# A minibinder on the surface of a branched-chain-amino-acid transaminase

The surface this binder covers combines a helical face with neighbouring loops, and offers aliphatic and aromatic side chains mixed with polar ones. It belongs to a branched-chain-amino-acid transaminase from Planctomycetota, and the binder is a helical miniprotein of 67 residues.

Target sequence: MTVIISDYKQNPHEPTAGHKTINYFNRLLALQQAQLKQAGEALWFTTANHLAEGCISNVFLVHNEVLLTPPLATPVLPGIIRKLVLELAGQNGIKAEEKPLTIQDLLQASEVFLTNSIMEIMPVTRIEKHAVGNEKPGPTCQKMHDLYQSAVAAECQKEQEP

Starting binder: SRPIERISRVLRDLIETADPEFAAAARDLLEPLEKAVRDGELTQPDINFFAGAATLLRQASEERRRQ

Backbone model:
Amino acid sequence: MTVIISDYKQNPHEPTAGHKTINYFNRLLALQQAQLKQAGEALWFTTANHLAEGCISNVFLVHNEVLLTPPLATPVLPGIIRKLVLELAGQNGIKAEEKPLTIQDLLQASEVFLTNSIMEIMPVTRIEKHAVGNEKPGPTCQKMHDLYQSAVAAECQKEQEP
Amino acid sequence: SRPIERISRVLRDLIETADPEFAAAARDLLEPLEKAVRDGELTQPDINFFAGAATLLRQASEERRRQ
């Protein structure tokens, strides 16, 4: 997936921060801009220049086999898939950290992926004109995808049992 | 295919259960989505856009009900 960087910034201190109605309009506009550029999402930074999230997605970076994601206090939406990725990483010996991230951290990442409930786990292979890794899904993203699919399959089987 | 099915489910649930303005917006998304699926004209950027629009609409509808 290709992503763009949104022209809009999140202000974590605005009175409307966390009010979904206003954020939804600006997020819809950013998503339309992504679509016009043949991209699948737009990444947002706060006015403090911290990486936050996509329009509907949380974002993960991989640095030296460590998963990095912006903390909830950035702010970011507390996505269900984001939470599950962190849990699966911890259960499988994959290091994960929630910490403030910058544009330099994003551009230096060997892998980038997005999470949301519709698309699940989506590798990012290009950010604007910048290639991520070798422009292919990386090994950490693939491992998280496999762990996620196994966890979902096990949960669906439980729901089908009487 | 699974993403398209999830998008359609979100939109149909909104049509059935949401306040009239959200249900109407959900129909306005579902009709073009279903047409694009029938015509085989759905690109990956289109799928991502419909996923985004459906998600944002559901979140807006849920926020309204909590208020």

All structures and binding outcomes here come from computed models of the complex, and none is measured.

At the start, the binder's helix 3 makes most of the contacts. Its F49 and L56 lie against the target's helical face, from Y24 to Q35, while its I47 and A51 meet the target loop carrying I118 and M119. Helix 1 reaches the same loop through P3, R6 and I7. Each variant below changes a binder residue and is compared with the working design, meaning the best one so far.

## Helix 3 beside the target's loops

Is the N48->P change predicted to make this a weaker binder?

Prediction: Not weaker, just about equivalent. The binder's N48, early in helix 3, rests against target G40. Proline keeps that contact and adds target M1, while the binder's F49 loses touch with target L28. Proline often disrupts helices, but it is more easily accommodated near their beginnings, which may explain the tolerance. The working design keeps N48.

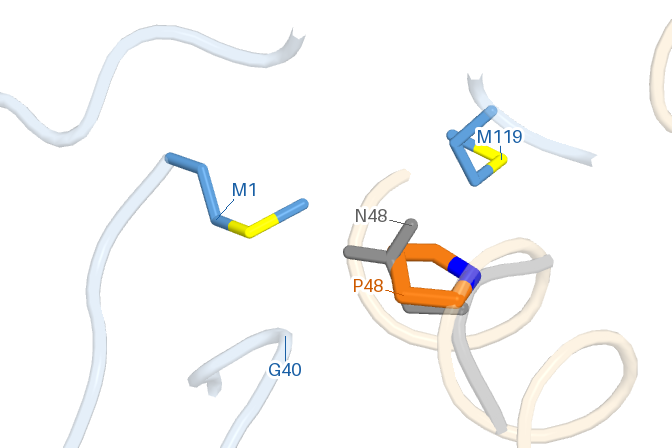
The N48->P change beside target M1, G40 and M119, with the old side chain in gray, the new one in orange and the target's residues in blue. Here and below, any dashes link polar atoms that lie close in one sampled model; some don't hold up in repeat predictions, and the text doesn't count them.

Is the T55->L variant expected to improve on the working design?

Prediction: Yes, an improvement. Threonine, midway along helix 3, meets only target I56. Leucine extends to target N116 and I118 as well, and the binder's Q59 gains target L77. A longer nonpolar side chain probably fills the space between the target's isoleucines better, and leucine also suits a helix better than threonine does. L55 is carried forward.

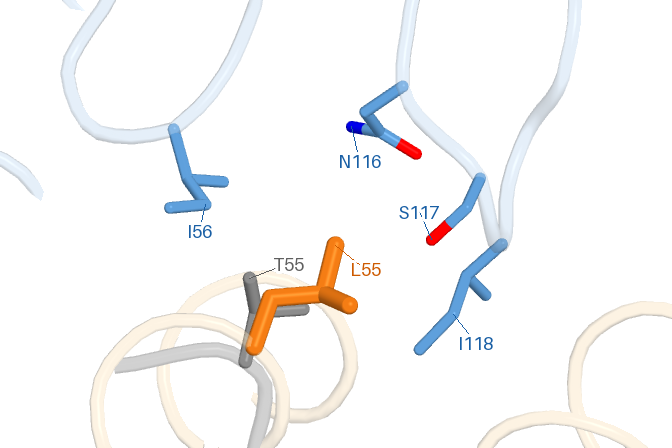
The T55->L change with target I56, N116, S117 and I118.

Does the N48->R variant gain or lose modelled affinity?

Prediction: It loses a great deal. Arginine keeps target G40 and reaches Q35, but the binder's D46 loses its hydrogen bond to that same Q35. Binder P45 also leaves target Q38, and F49 leaves target L31. New contacts farther along, including a hydrogen bond from binder E63 to target Y24, do not compensate. The long, charged side chain seems to unsettle the start of the helix, so N48 stays.

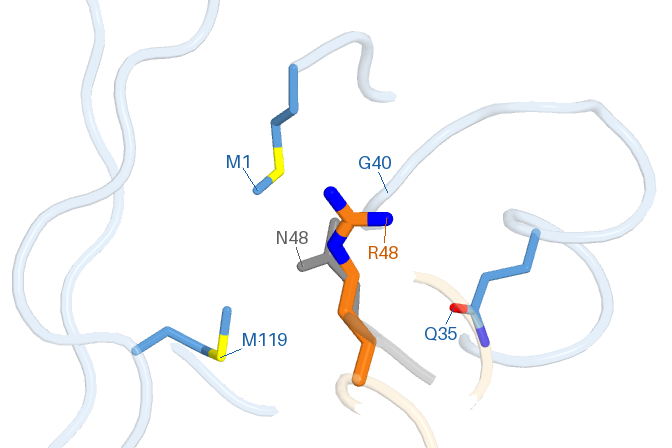
The N48->R change with target M1, Q35, G40 and M119.

Does L55->V give the target a stronger predicted partner?

Prediction: No, a weaker one. Valine still touches target I56 and I118 but falls short of N116. The binder also loses the contacts of A51 with target M119 and Q59 with target L77, along with a hydrogen bond from R58 to target S117. Valine is shaped much like the original threonine, which suggests that this site needs reach as well as nonpolar character. L55 remains.

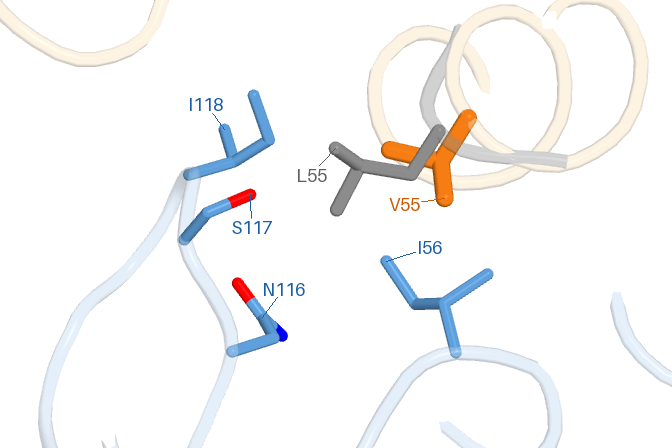
The L55->V change with target I56, N116, S117 and I118.

## The middle and beginning of helix 3

Should we expect L56->F to weaken binding?

Prediction: No, the two are about equivalent. Phenylalanine touches the same target residues as leucine: Y24, R27, L28 and I56. Elsewhere there is a trade. Binder P45 gains target A39 and G40, and N48 forms a hydrogen bond to the G40 backbone, while L55 loses target I56 and N116 and A51 loses target M119. These effects may roughly cancel, and L56 is kept.

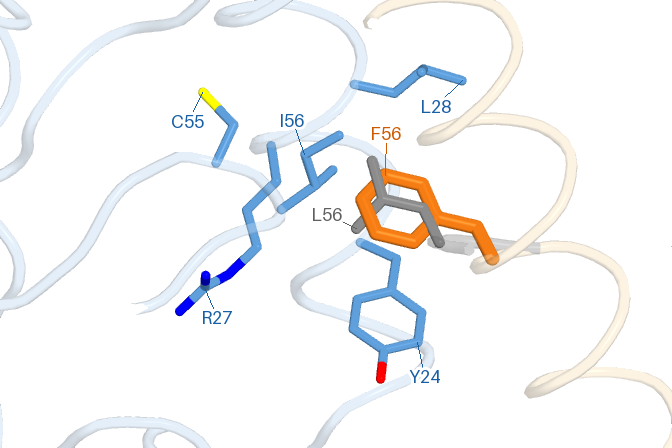
The L56->F change among target Y24, R27, L28, C55 and I56.

Does the A54->D variant come out ahead of the working design in the models?

Prediction: No, it is a large step backward. The binder's alanine only grazes target I118, yet with aspartate the complex has no reliably modelled arrangement, so there are no new contacts to read. A charge beside a nonpolar side chain could be costly, and aspartate is poor at supporting a helix, but both explanations are conjecture. A54 stays.

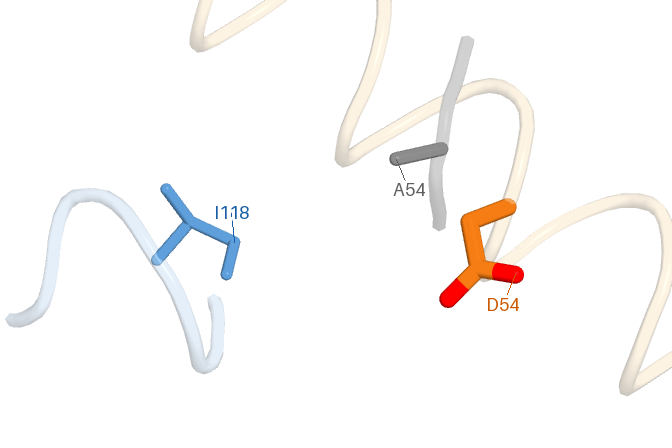
The A54->D change near target I118.

Does computed affinity rise or fall with P45->V?

Prediction: It rises. Proline, at the beginning of helix 3, touches target Q38. Valine holds that contact and adds target Q35, and farther along, the binder's L57 comes against target Y24. The branched side chain may cover the carbon portions of the glutamines better, and removing proline may let the helix settle a little differently. V45 joins L55 in the working design.

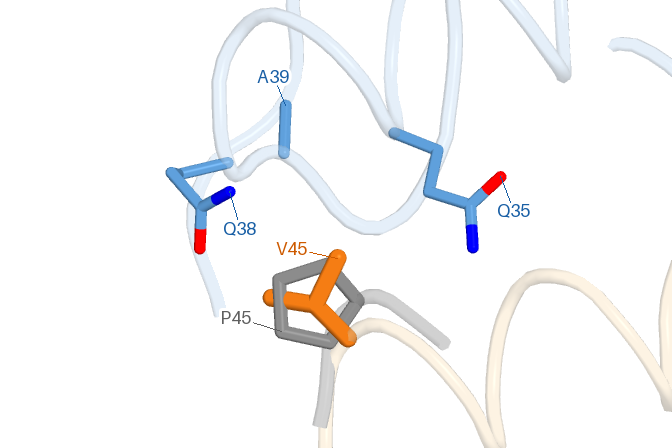
The P45->V change with target Q35, Q38 and A39.

With V45 in place, does L56->F offer the target a stronger predicted partner?

Prediction: No, a far weaker one. This time phenylalanine retains only target Y24, giving up R27, L28 and I56. As before, binder L55 loses target I56 and N116, and A51 loses target M119. Gains by V45 at target A39 and N48 at the G40 backbone do not make up for this. The two backgrounds differ only at position 45, so tolerance for the ring apparently depends on how the rest of the helix sits. L56 is retained.

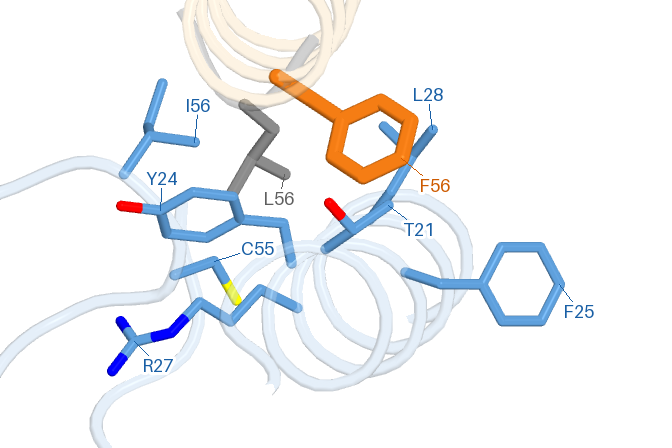
The L56->F change in the V45 background, with target Y24, R27, L28 and I56 among the residues drawn.

Is N48->L modelled as a weaker binder?

Prediction: Not weaker; stronger, in fact. In the present working design, asparagine touches target M1 and G40. Leucine keeps both and adds target M119. An uncharged side chain that can nestle between methionines seems to suit this site, consistent with arginine faring badly and the shorter proline merely holding level. L48 is carried forward with V45 and L55.

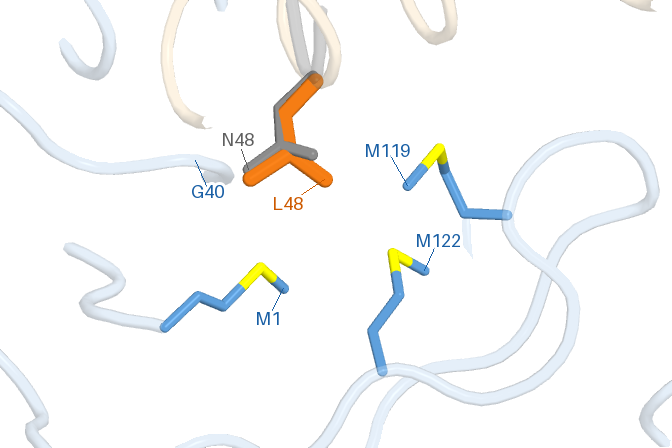
The N48->L change with target M1, G40, M119 and M122.

Is A54->Y a predicted improvement on the working design?

Prediction: No, a severe setback. Alanine's glancing contact with target I118 gives way to a complex that cannot be placed with confidence, so contacts offer no explanation. Since aspartate and tyrosine both fare badly despite their different chemistry, this position may simply have little room. Alanine stays.

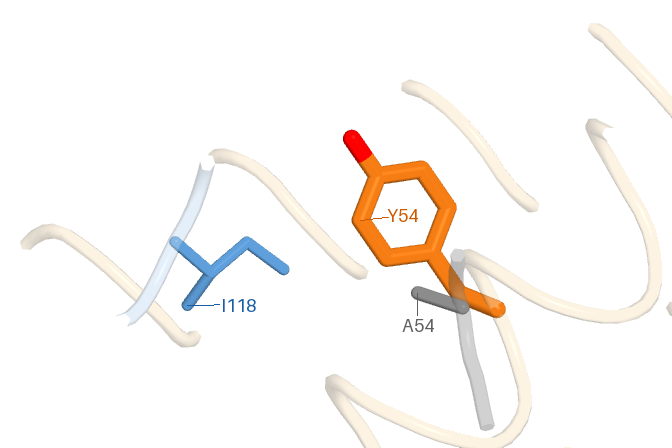
The A54->Y change near target I118.

Does the L55->F variant gain or lose predicted affinity?

Prediction: It loses heavily. Phenylalanine touches target I56 and I118 but loses N116, and the binder's Q59 parts from target L77. Valine lacks those contacts too. With both smaller and larger side chains doing worse, the site appears to select for leucine's particular length and shape, and L55 is kept.

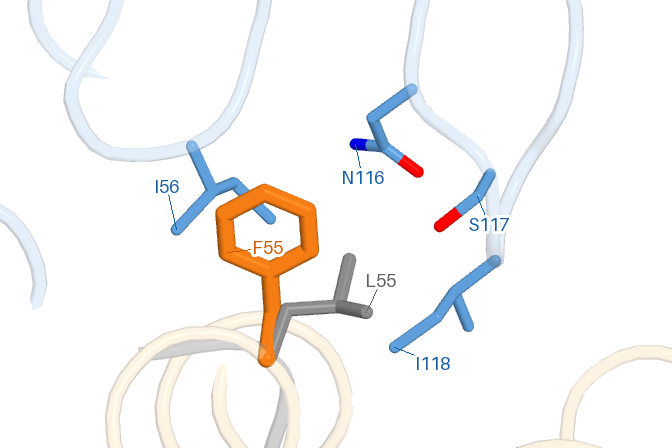
The L55->F change with target I56, N116, S117 and I118.

## The target's helical face and the I118 loop

Would F49->Y give the target a stronger partner in the models?

Prediction: No, a roughly equivalent one. The binder's phenylalanine lies across target L31, Q32 and Q35. Tyrosine preserves these contacts, adds target L28 and forms a hydrogen bond to Q32. Such a bond can bring little net benefit, because both partners could otherwise bond to water. The working design keeps F49.

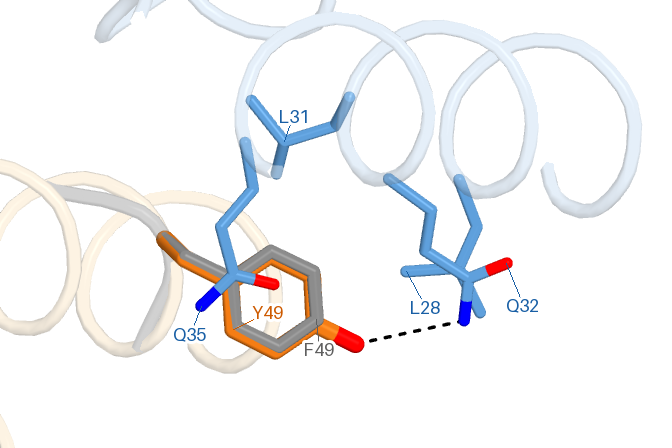
The F49->Y change against target L28, L31, Q32 and Q35.

Is G52->F expected to make the binder weaker?

Prediction: Yes, much weaker. Glycine, in the middle of helix 3, just brushes target L31 and I56. Phenylalanine presses against both and reaches target E41, M119 and M122, but helix 1 pays for it. Binder P3 loses target M119, and R6 loses both its packing against target I118 and its salt bridge to E120. The ring probably acts as a wedge where glycine allows a close approach. G52 stays.

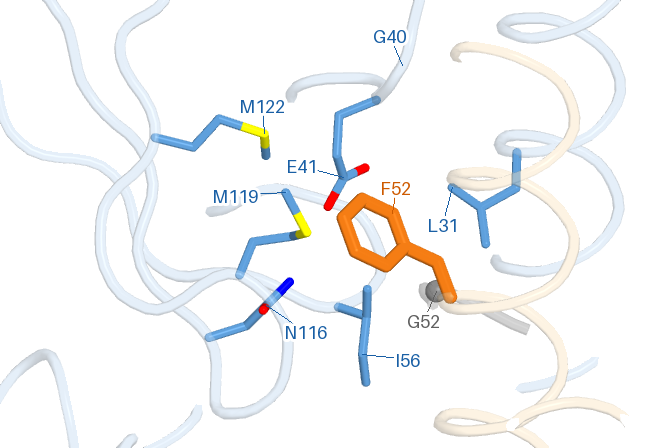
The G52->F change, with target L31, E41, I56, M119 and M122 among the residues drawn.

Does the F49->L variant improve on the working design's predicted binding?

Prediction: No, it falls far behind. Leucine touches the same target L31, Q32 and Q35, but binder V45 loses target Q38, D46 loses its hydrogen bond to target Q35, and A51 loses target M119. New contacts from binder L48, A53 and Q59 do not rescue it. Because tyrosine is tolerated, a broad aromatic ring may be what seats this end of the helix. F49 remains.

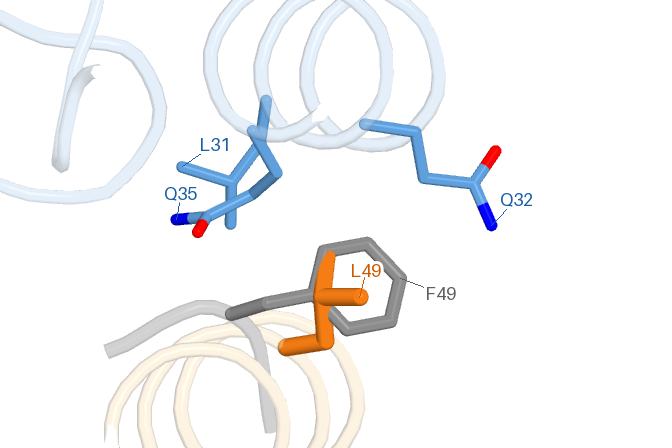
The F49->L change against target L31, Q32 and Q35.

Is modelled affinity gained or lost with E63->A?

Prediction: Neither; it is about unchanged. Glutamate, late in helix 3, rests against target K20, which alanine hardly reaches. Despite the opposite charges, the original pair is modelled without a salt bridge, and it seems to contribute little. E63 is left in place.

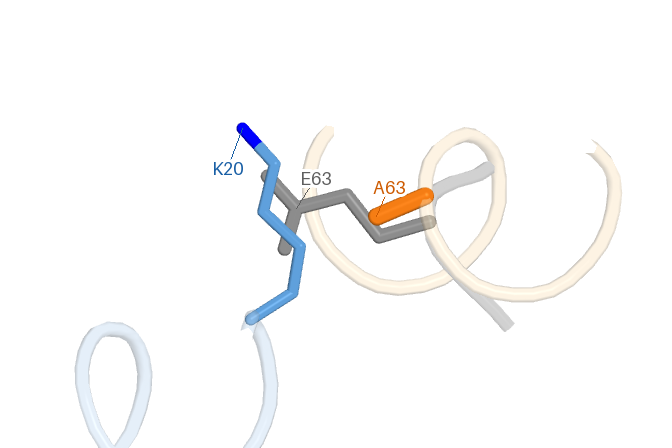
The E63->A change beside target K20.

Does A51->Y make a stronger predicted partner for the target?

Prediction: No, a far weaker one. Alanine fits against target I118 and M119. Tyrosine keeps I118, trades M119 for target I56 and forms a hydrogen bond to target S117, and the whole binder shifts. New contacts appear along helix 3, but binder P3 loses target M119, and R6 loses its hydrogen bond to the target I118 backbone and its salt bridge to E120. As at position 52, added bulk seems to pry helix 1 from the loop. A51 is kept.

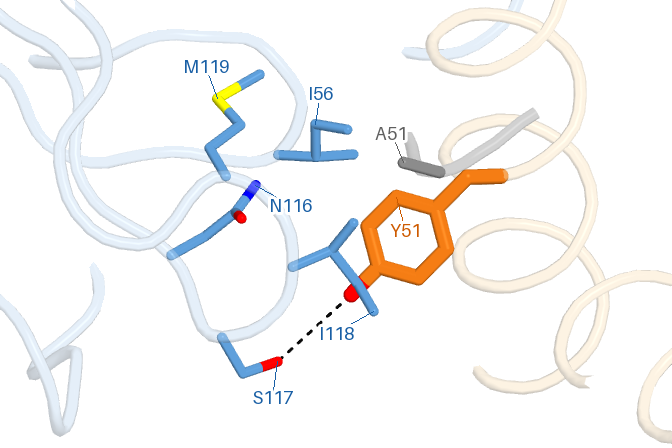
The A51->Y change with target I56, N116, S117, I118 and M119.

Is the S61->A change predicted to weaken binding?

Prediction: Not weaker, just about the same. Neither serine nor alanine makes a persistent contact with the target from this position late in helix 3. Alanine generally favors helices, but no binding advantage emerges here, and S61 stays.

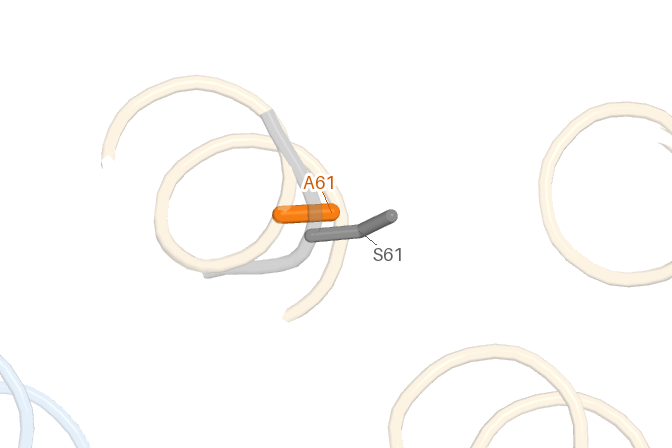
The S61->A change, with no target residue near enough to be drawn.

## What the target favors

The best design overall carries P45->V + N48->L + T55->L. It is predicted to bind far better than the starting design, and its interface is modelled with confidence.

Final binder: SRPIERISRVLRDLIETADPEFAAAARDLLEPLEKAVRDGELTQVDILFFAGAALLLRQASEERRRQ

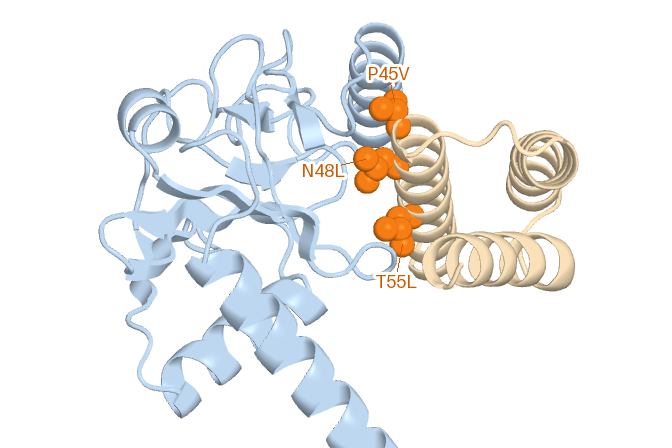
The whole final complex, with the target in pale blue, the binder in pale orange and the side chains that differ from the start as orange spheres.

The predictions favor medium-sized nonpolar side chains along the binder's helix 3: valine at 45 against target Q35 and Q38, leucine at 48 against target M1, G40 and M119, and leucine at 55 against target I56, N116 and I118. On the target's helical face, they favor an aromatic ring at binder position 49, either phenylalanine or tyrosine, and leucine at 56, where phenylalanine is at best neutral.

They also favor keeping binder A51, G52 and A54 small, and preserving the polar links from binder R6 to the target's I118 backbone and E120, and from D46 to target Q35. Binder positions 61 and 63 accept alanine with little predicted effect. The changes to avoid are large rings at 51, 52, 54 or 55, arginine at 48, aspartate at 54, and a smaller side chain at 49 or 55. In these models, extra contacts help only when the rest of the binder stays seated.